# Reshaping an antibody interface on an L11 methyltransferase

The target is the 50S ribosomal protein L11 methyltransferase of a Dehalococcoidia bacterium, possibly just one domain of it. Its site is a helical surface where hydrophobic side chains sit among charged ones.

Target sequence: MAWQELSITVPHEYVEPVSYLFSRYGKGLSTELAARGQVLLRTYVTTGSRQRMARIDVGIRLIASIEPIGELQIHELPEDEDWQNAWKSHFRILRIGKNLVIKPPGWN

Starting antibody Fv: VH: EVQLVESGGGLVQPGGSLRLSCAASGFTLSNYLMHWVRQAPGKGLEWVASISSGSSSTSYADSVKGRFTISADTSKNTAYLQMNSLRAEDTAVYYCARNPGFDFFGLLTPDQLGIYWGQGTLVTVSS VL: DIQMTQSPSSLSASVGDRVTITCRASQSIYDDLAWYQQKPGKAPKLLIYSASYLQSGVPSRFSGSRSGTDFTLTISSLQPEDFATYYCQQYESLRWTFGQGTKVEIK

In silico complex, binder last:
Amino acid sequence: MAWQELSITVPHEYVEPVSYLFSRYGKGLSTELAARGQVLLRTYVTTGSRQRMARIDVGIRLIASIEPIGELQIHELPEDEDWQNAWKSHFRILRIGKNLVIKPPGWN
Amino acid sequence: EVQLVESGGGLVQPGGSLRLSCAASGFTLSNYLMHWVRQAPGKGLEWVASISSGSSSTSYADSVKGRFTISADTSKNTAYLQMNSLRAEDTAVYYCARNPGFDFFGLLTPDQLGIYWGQGTLVTVSS
Amino acid sequence: DIQMTQSPSSLSASVGDRVTITCRASQSIYDDLAWYQQKPGKAPKLLIYSASYLQSGVPSRFSGSRSGTDFTLTISSLQPEDFATYYCQQYESLRWTFGQGTKVEIK
Repeated sequence: MAWQELSITVPHEYVEPVSYLFSRYGKGLSTELAARGQVLLRTYVTTGSRQRMARIDVGIRLIASIEPIGELQIHELPEDEDWQNAWKSHFRILRIGKNLVIKPPGWN
Repeated sequence: EVQLVESGGGLVQPGGSLRLSCAASGFTLSNYLMHWVRQAPGKGLEWVASISSGSSSTSYADSVKGRFTISADTSKNTAYLQMNSLRAEDTAVYYCARNPGFDFFGLLTPDQLGIYWGQGTLVTVSS
Repeated sequence: DIQMTQSPSSLSASVGDRVTITCRASQSIYDDLAWYQQKPGKAPKLLIYSASYLQSGVPSRFSGSRSGTDFTLTISSLQPEDFATYYCQQYESLRWTFGQGTKVEIK
């Protein structure tokens, strides 16, 4: 079963809504600074998770209807064990504003 | 105002085909998940199919899988239900409905958060 | 699929009575539950969304609440126009499921 990486770059004001969307419907969450005032967010779904993909897509479209944001990017990932283990080892602490920390879904 | 209007219902013999239409206004179809729900005479509500036209994702109830196809034409803001190999048990009023938008910390309006239904179209499958 | 168990299947009540209808989900659906009113020959009318939020234009005698996977629709003072069948519906899953309905009859 292949995995897909979903990613999007958004203005800092929209990091919270996208983080919530990715955390609820995707597996894992990572963030990193991109350009000034822009944040790159990532999550993961399996190729068989059509409900999760649909939920994320329409959620992004609804946020985009308020203000232009980056386009949702979808990349299929290799089906080898090493990438899956590497993803789990790349836990990240998300900062939304100066005081919020969010863990990936599935990590307590 | 958000409005959904179904059409295309009618009388058809078993094994026949019909195509239902759901014309949407007051919102952009590709920003929402859309559903078909049916209600047989004197019975409750049964979900039939869903589509996200944005991601080209579809799902179907087991009772219709392989016989029904949900689709959308975003240029016409219209969803469709193609029904093939119809059976007597498919007799029902068919409604289209819009999934509610996801609340993003108060970013969406009440119209975007609402669940909206059409008035329904009757499909009768009888010899 | 998520099963929605609605009770009772029917009830009779007098104008002015407090009426309670319950719905239980077979797994967590968060607050993604709607209540509908349906009269013969009409489409379902949304009363409550997100378990407890009143839809615009719906009388304030209608209210909804949640406790875990148990959901309740309450009509605080039944009116003659409230004669109808009521359905709960979960929309947490894209595979929507509905309760079997509760027919409310006015004595």

All structures and binding outcomes here are computed, and none is measured. H: and L: mark the antibody's heavy and light chains, each numbered sequentially, while unprefixed residues belong to the target. Each step is compared with the template, the best design so far.

## The contacts around V58 and Q51

Step 1 combines L to Y at position H:33 with L to T at position L:94, and is predicted to bind far worse. In the template, H:L33 rests on V58, while L:L94 lies against Q51 and R55 and makes a backbone hydrogen bond to Q51. The variant has no reliable pose, so crowding by tyrosine or lost reach with threonine are only guesses.

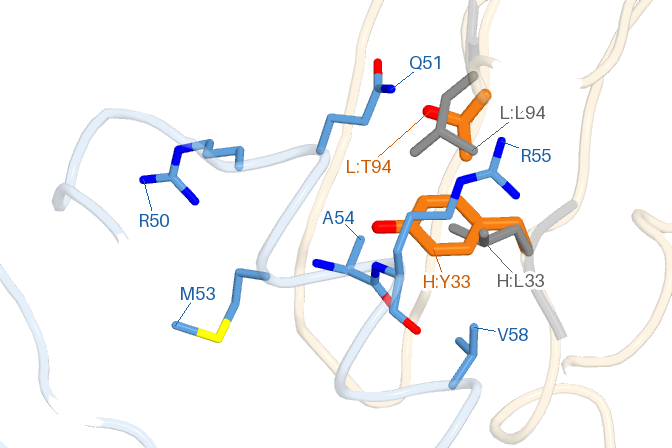
H:L33Y and L:L94T overlaid on the template pose near Q51, R55 and V58, with old side chains gray, new ones orange and target residues blue. Dashes in these pictures mark polar contacts in a single prediction; the text goes by what most predictions agree on, which may be fewer bonds.

Step 2 makes L to H at position H:33 and S to G at position L:93. It underperforms badly in silico. L:S93 only grazes Q51 and R55, which makes the polar ring replacing leucine beside V58 the likelier culprit, though no dependable pose confirms it.

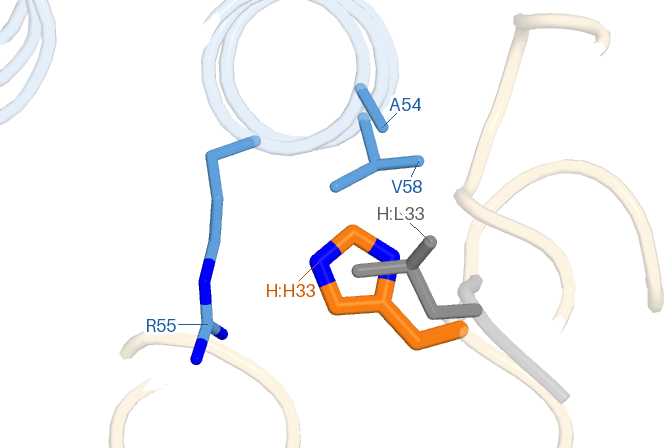
H:L33H overlaid on the template pose beside A54, R55 and V58.

Step 3 brings S to D at position H:52, S to V at position H:55 and L to V at position L:94. The modelled interaction gets much weaker. Both serines lie by D57, where an added aspartate could be repelled, and valine shortens the side chain facing Q51 and R55. With the pose uncertain, these effects cannot be separated.

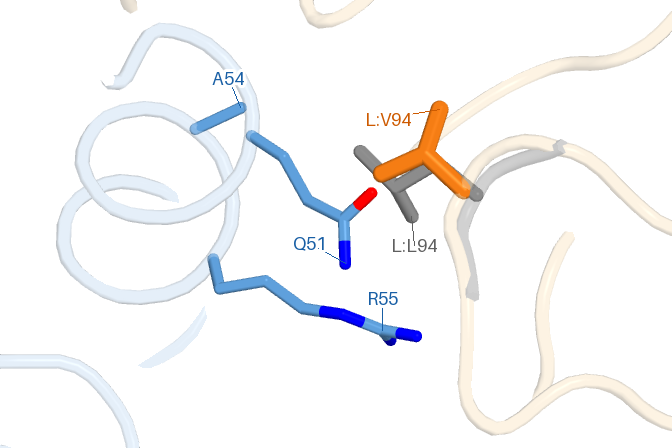
L:L94V overlaid on the template pose near Q51, A54 and R55.

## CDR-H3 and the hydrophobic patch

Step 4, S to G at position H:30 with L to V at position H:108, is predicted to impair binding. H:S30 only brushes R61, and H:L108 does the same to L62 and I66. Such light contacts do not explain the loss, and the variant cannot be placed reliably.

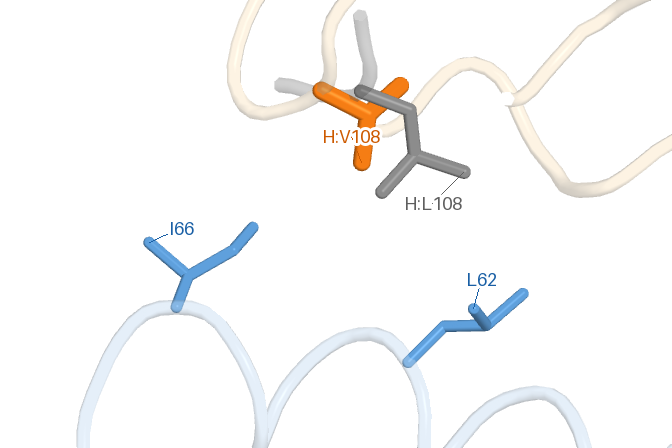
H:L108V beside L62 and I66.

In step 5 the replacements are S to R at position H:52, F to Q at position H:104 and F to Y at position H:105. The set is predicted to be very damaging. H:F104 normally sits among P17, L21, G59 and I63, with H:F105 against E16, P17 and Y20. No trustworthy pose emerges, but a polar amide plausibly suits that nonpolar patch poorly.

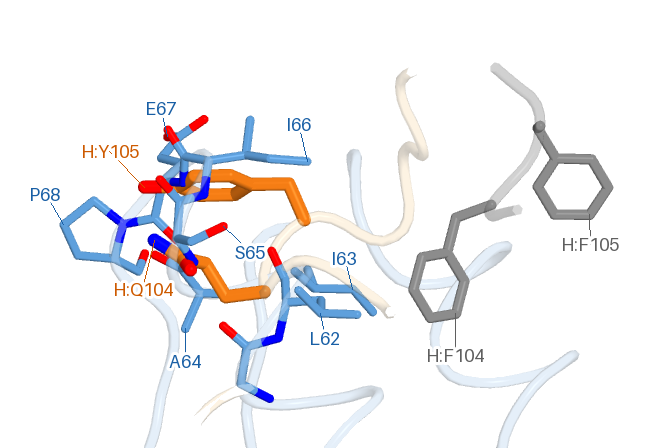
H:F104Q and H:F105Y overlaid on the template pose, with target residues R61 through P68.

Step 6 pairs F to L at position H:102 with F to M at position H:104, and outperforms the template by a wide margin in silico. H:L102 keeps Y20 and Y25 but trades R24 for L21. H:M104 holds P17 and I63 while giving up L21 and G59, and H:L107 now reaches I63. Flexible nonpolar side chains may settle against the helices more easily than two rigid rings. Both replacements enter the template.

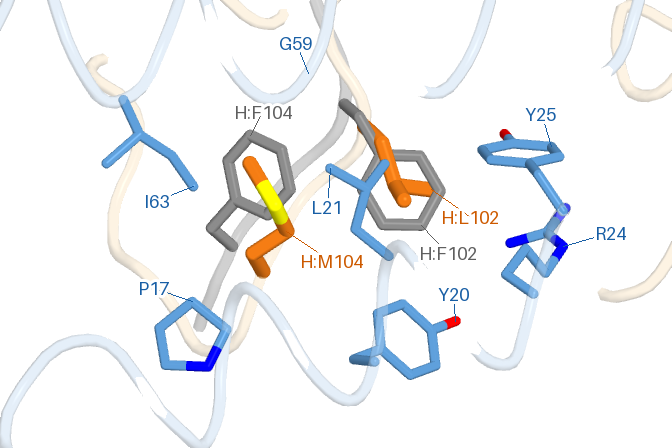
H:F102L and H:F104M among P17, Y20, L21, Y25 and I63.

Step 7 tries N to R at position H:99, F to L at position H:105 and Q to I at position H:112, and is predicted to bind much worse. H:N99 skims R55, so arginine could bring like charges together. H:F105 loses the ring that lay on E16, P17 and Y20, and H:Q112 had only marginal contact with L62 and S65. Without a credible pose, the cause stays open.

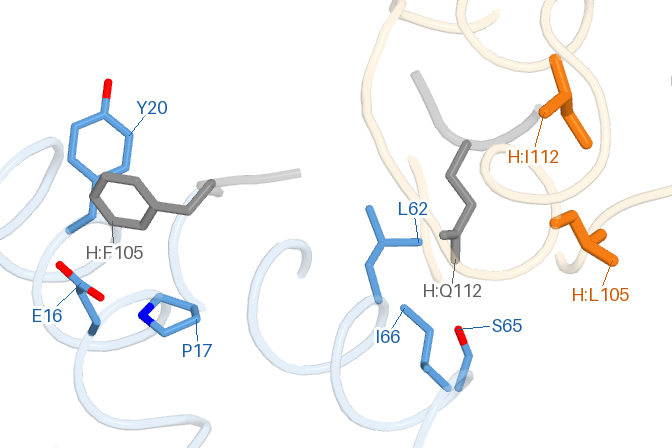
H:F105L and H:Q112I overlaid on the template pose near E16, Y20, L62 and S65.

Step 8 introduces S to R at position H:57, L to F at position H:107 and Y to W at position L:30. The modelled interaction weakens sharply. H:L107 fits among Y14, P17, I63 and I66, and L:Y30 leans on R24. Larger rings may not fit there, and the new arginine would be near R50, but the variant's placement is too uncertain to tell.

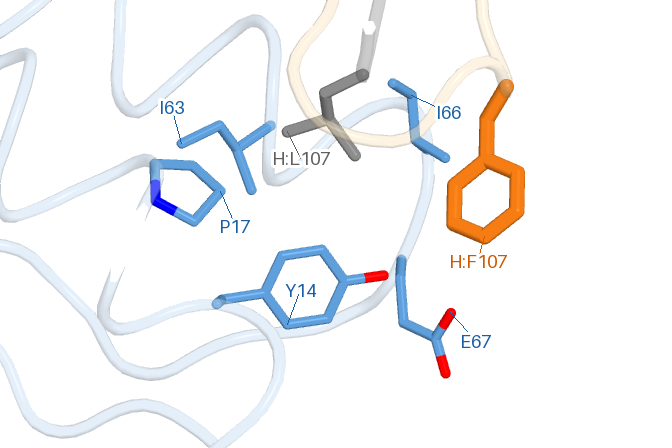
H:L107F overlaid on the template pose among Y14, P17, I63 and I66.

## The R50 edge and the Y20 face

Step 9, S to T at position H:30 plus S to I at position H:57, is predicted to improve binding. H:T30 stays at the fringe of R61. Where serine hardly reached R50 and A54, H:I57 lies against R50, M53 and A54, and H:T58 gains a backbone hydrogen bond to R50. Covering this edge probably outweighs the lost contacts of H:L102 with Y25 and H:F105 with P17. Both replacements are carried forward.

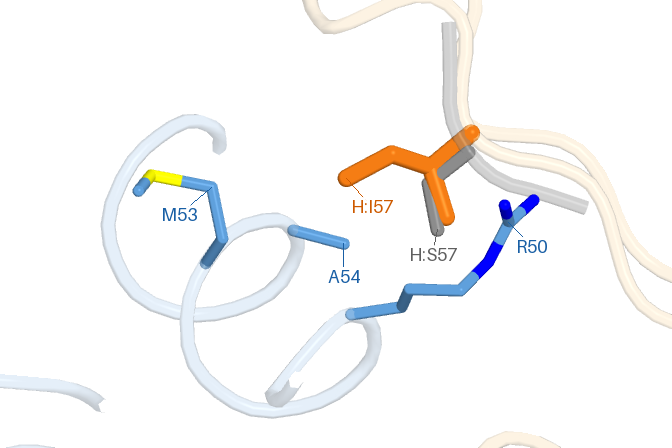
H:S57I beside R50, M53 and A54.

Step 10 combines G to P at position H:101, F to D at position H:105 and D to S at position L:31, and is predicted to be advantageous. H:P101 presses on L62, which glycine scarcely touched, and may stiffen the loop. H:L102 picks up R24 and Y25 and H:M104 picks up L21, although H:L33 loses R55. Position L:31 has no steady contact either way.

H:D105 gives up Y20 and puts a negative charge close to E16, so the gain may come despite it. All three replacements join the template.

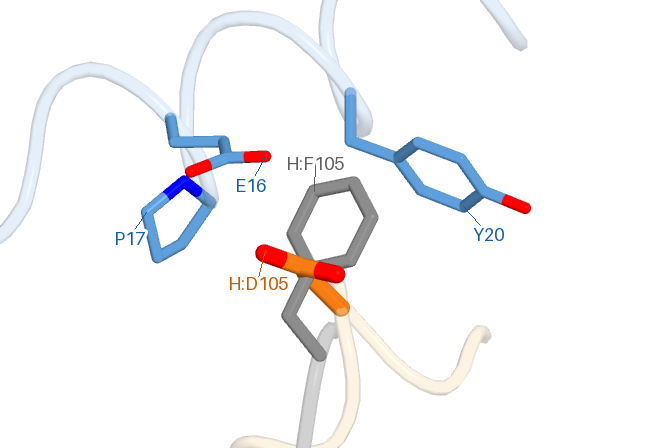
H:F105D near E16, P17 and Y20.

Step 11 makes S to G at position H:55, L to I at position H:102 and L to R at position H:107. It is predicted to impair binding severely. H:I102 keeps all of leucine's partners. H:R107 hydrogen-bonds to the E13 backbone and still touches P17, but abandons Y14, I63 and I66, a likely cost. H:G55 lets go of D57 and H:G54 loses its backbone bond to R61, while H:S53 gains a bond to D57.

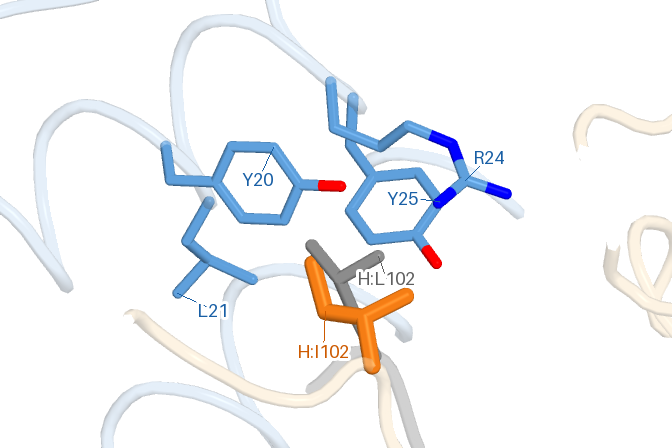
H:L102I against Y20, L21, R24 and Y25.

Step 12 couples L to Q at position H:102 with S to I at position L:93, and strongly underperforms in silico. H:Q102 gains a hydrogen bond to R24 but loses L21. L:I93 swaps serine's hydrogen bond to Q51 for simple packing, and H:L33 regains R55. Either a polar group in a greasy spot or the missing Q51 bond could be responsible.

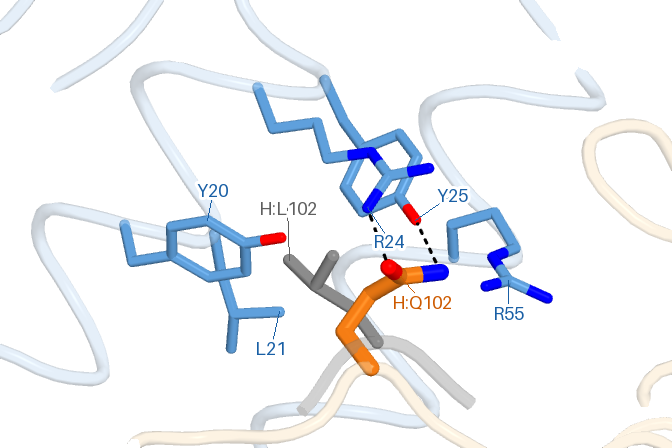
H:L102Q with Y20, L21, R24 and Y25.

## Around the rim

With step 13, N to F at position H:31 and R to K at position L:95, the modelled interaction gets weaker. H:N31 lies against R61 in this template, whereas the ring contacts L62 and S65 instead. Position L:95 remains barely in reach of Q51, so leaving R61 is the more plausible cost.

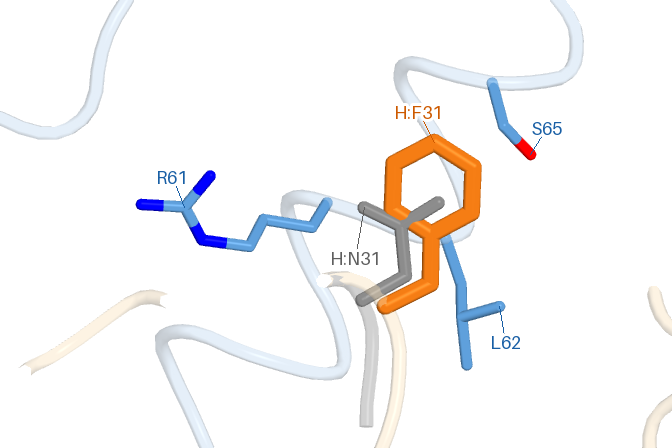
H:N31F near R61, L62 and S65.

Step 14, T to S at position H:30 and I to Y at position H:57, is predicted to be tolerated, with essentially no change. H:Y57 keeps R50 and A54 and exchanges M53 for Q51, while H:S30 grazes R61 as threonine did. This edge seems to accept either bulky uncharged side chain. The template stays as it is.

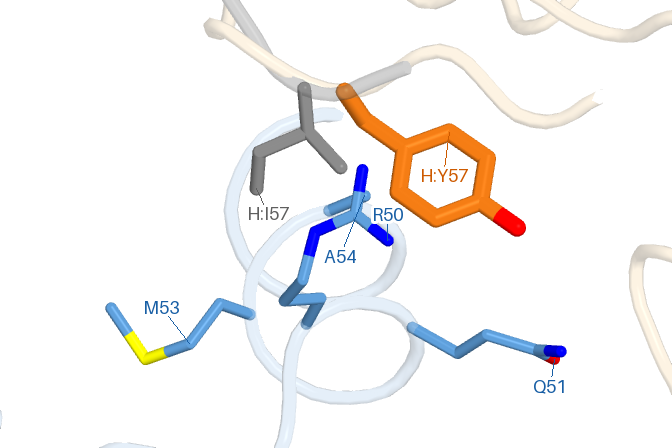
H:I57Y beside R50, Q51, M53 and A54.

Step 15 makes L to Q at position H:33 and Y to F at position L:30, and is predicted to bind far worse. Glutamine puts an amide where leucine covers A54 and V58, and phenylalanine removes a hydroxyl from the ring beside R24. Either might matter, and there is no reliable pose to decide.

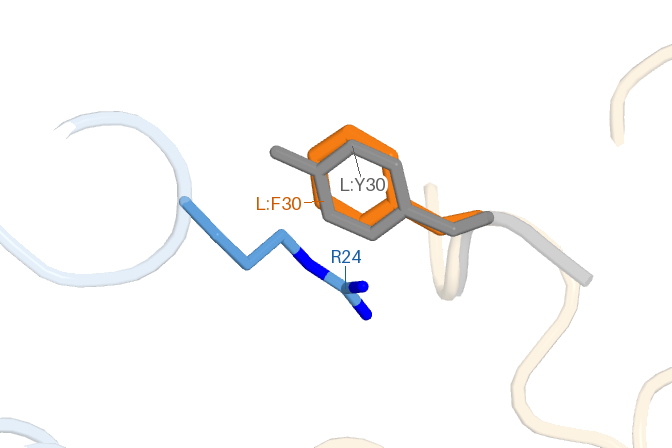
L:Y30F overlaid on the template pose next to R24.

## What this target wants

The best design is the template from step 10, which has a confidently modelled interface and is predicted to bind far better than the start.

Its sequence: VH: EVQLVESGGGLVQPGGSLRLSCAASGFTLTNYLMHWVRQAPGKGLEWVASISSGSSITSYADSVKGRFTISADTSKNTAYLQMNSLRAEDTAVYYCARNPPLDMDGLLTPDQLGIYWGQGTLVTVSS VL: DIQMTQSPSSLSASVGDRVTITCRASQSIYSDLAWYQQKPGKAPKLLIYSASYLQSGVPSRFSGSRSGTDFTLTISSLQPEDFATYYCQQYESLRWTFGQGTKVEIK

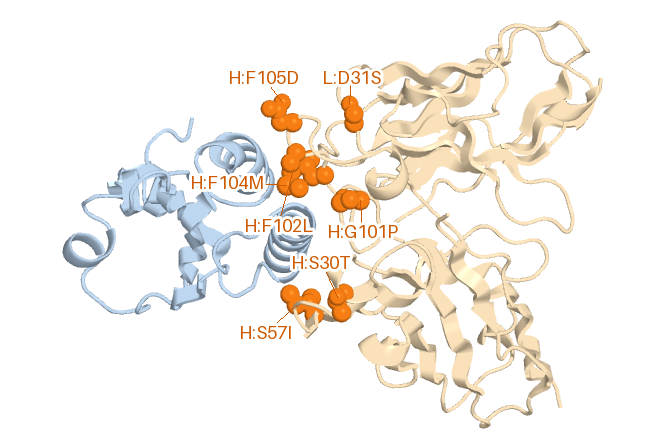
The whole final complex, with the target pale blue, the binder pale orange and side chains that differ from the start as orange spheres.

The predictions favor a nonpolar core in CDR-H3: H:L102 on Y20, L21, R24 and Y25, H:M104 on P17, L21, G59 and I63, and H:L107 on Y14, P17, I63 and I66. They also favor proline at H:101 against L62, leucine at H:33 over A54 and V58, and isoleucine or tyrosine at H:57 by R50.

Around that core, the preferred model keeps H:N31 and H:G54 at R61, H:S55 at D57, and L:Y30 and the L:D32 salt bridge at R24. Residues L:Y91 through L:L94 supply hydrogen bonds to R55 and Q51.

The predictions argue against polar or charged side chains at H:33, H:102, H:104 and H:107, against shortening L:L94, and against adding like charge near R50, R55 or D57. Every replacement was tested alongside others, so these preferences are inferences from combinations.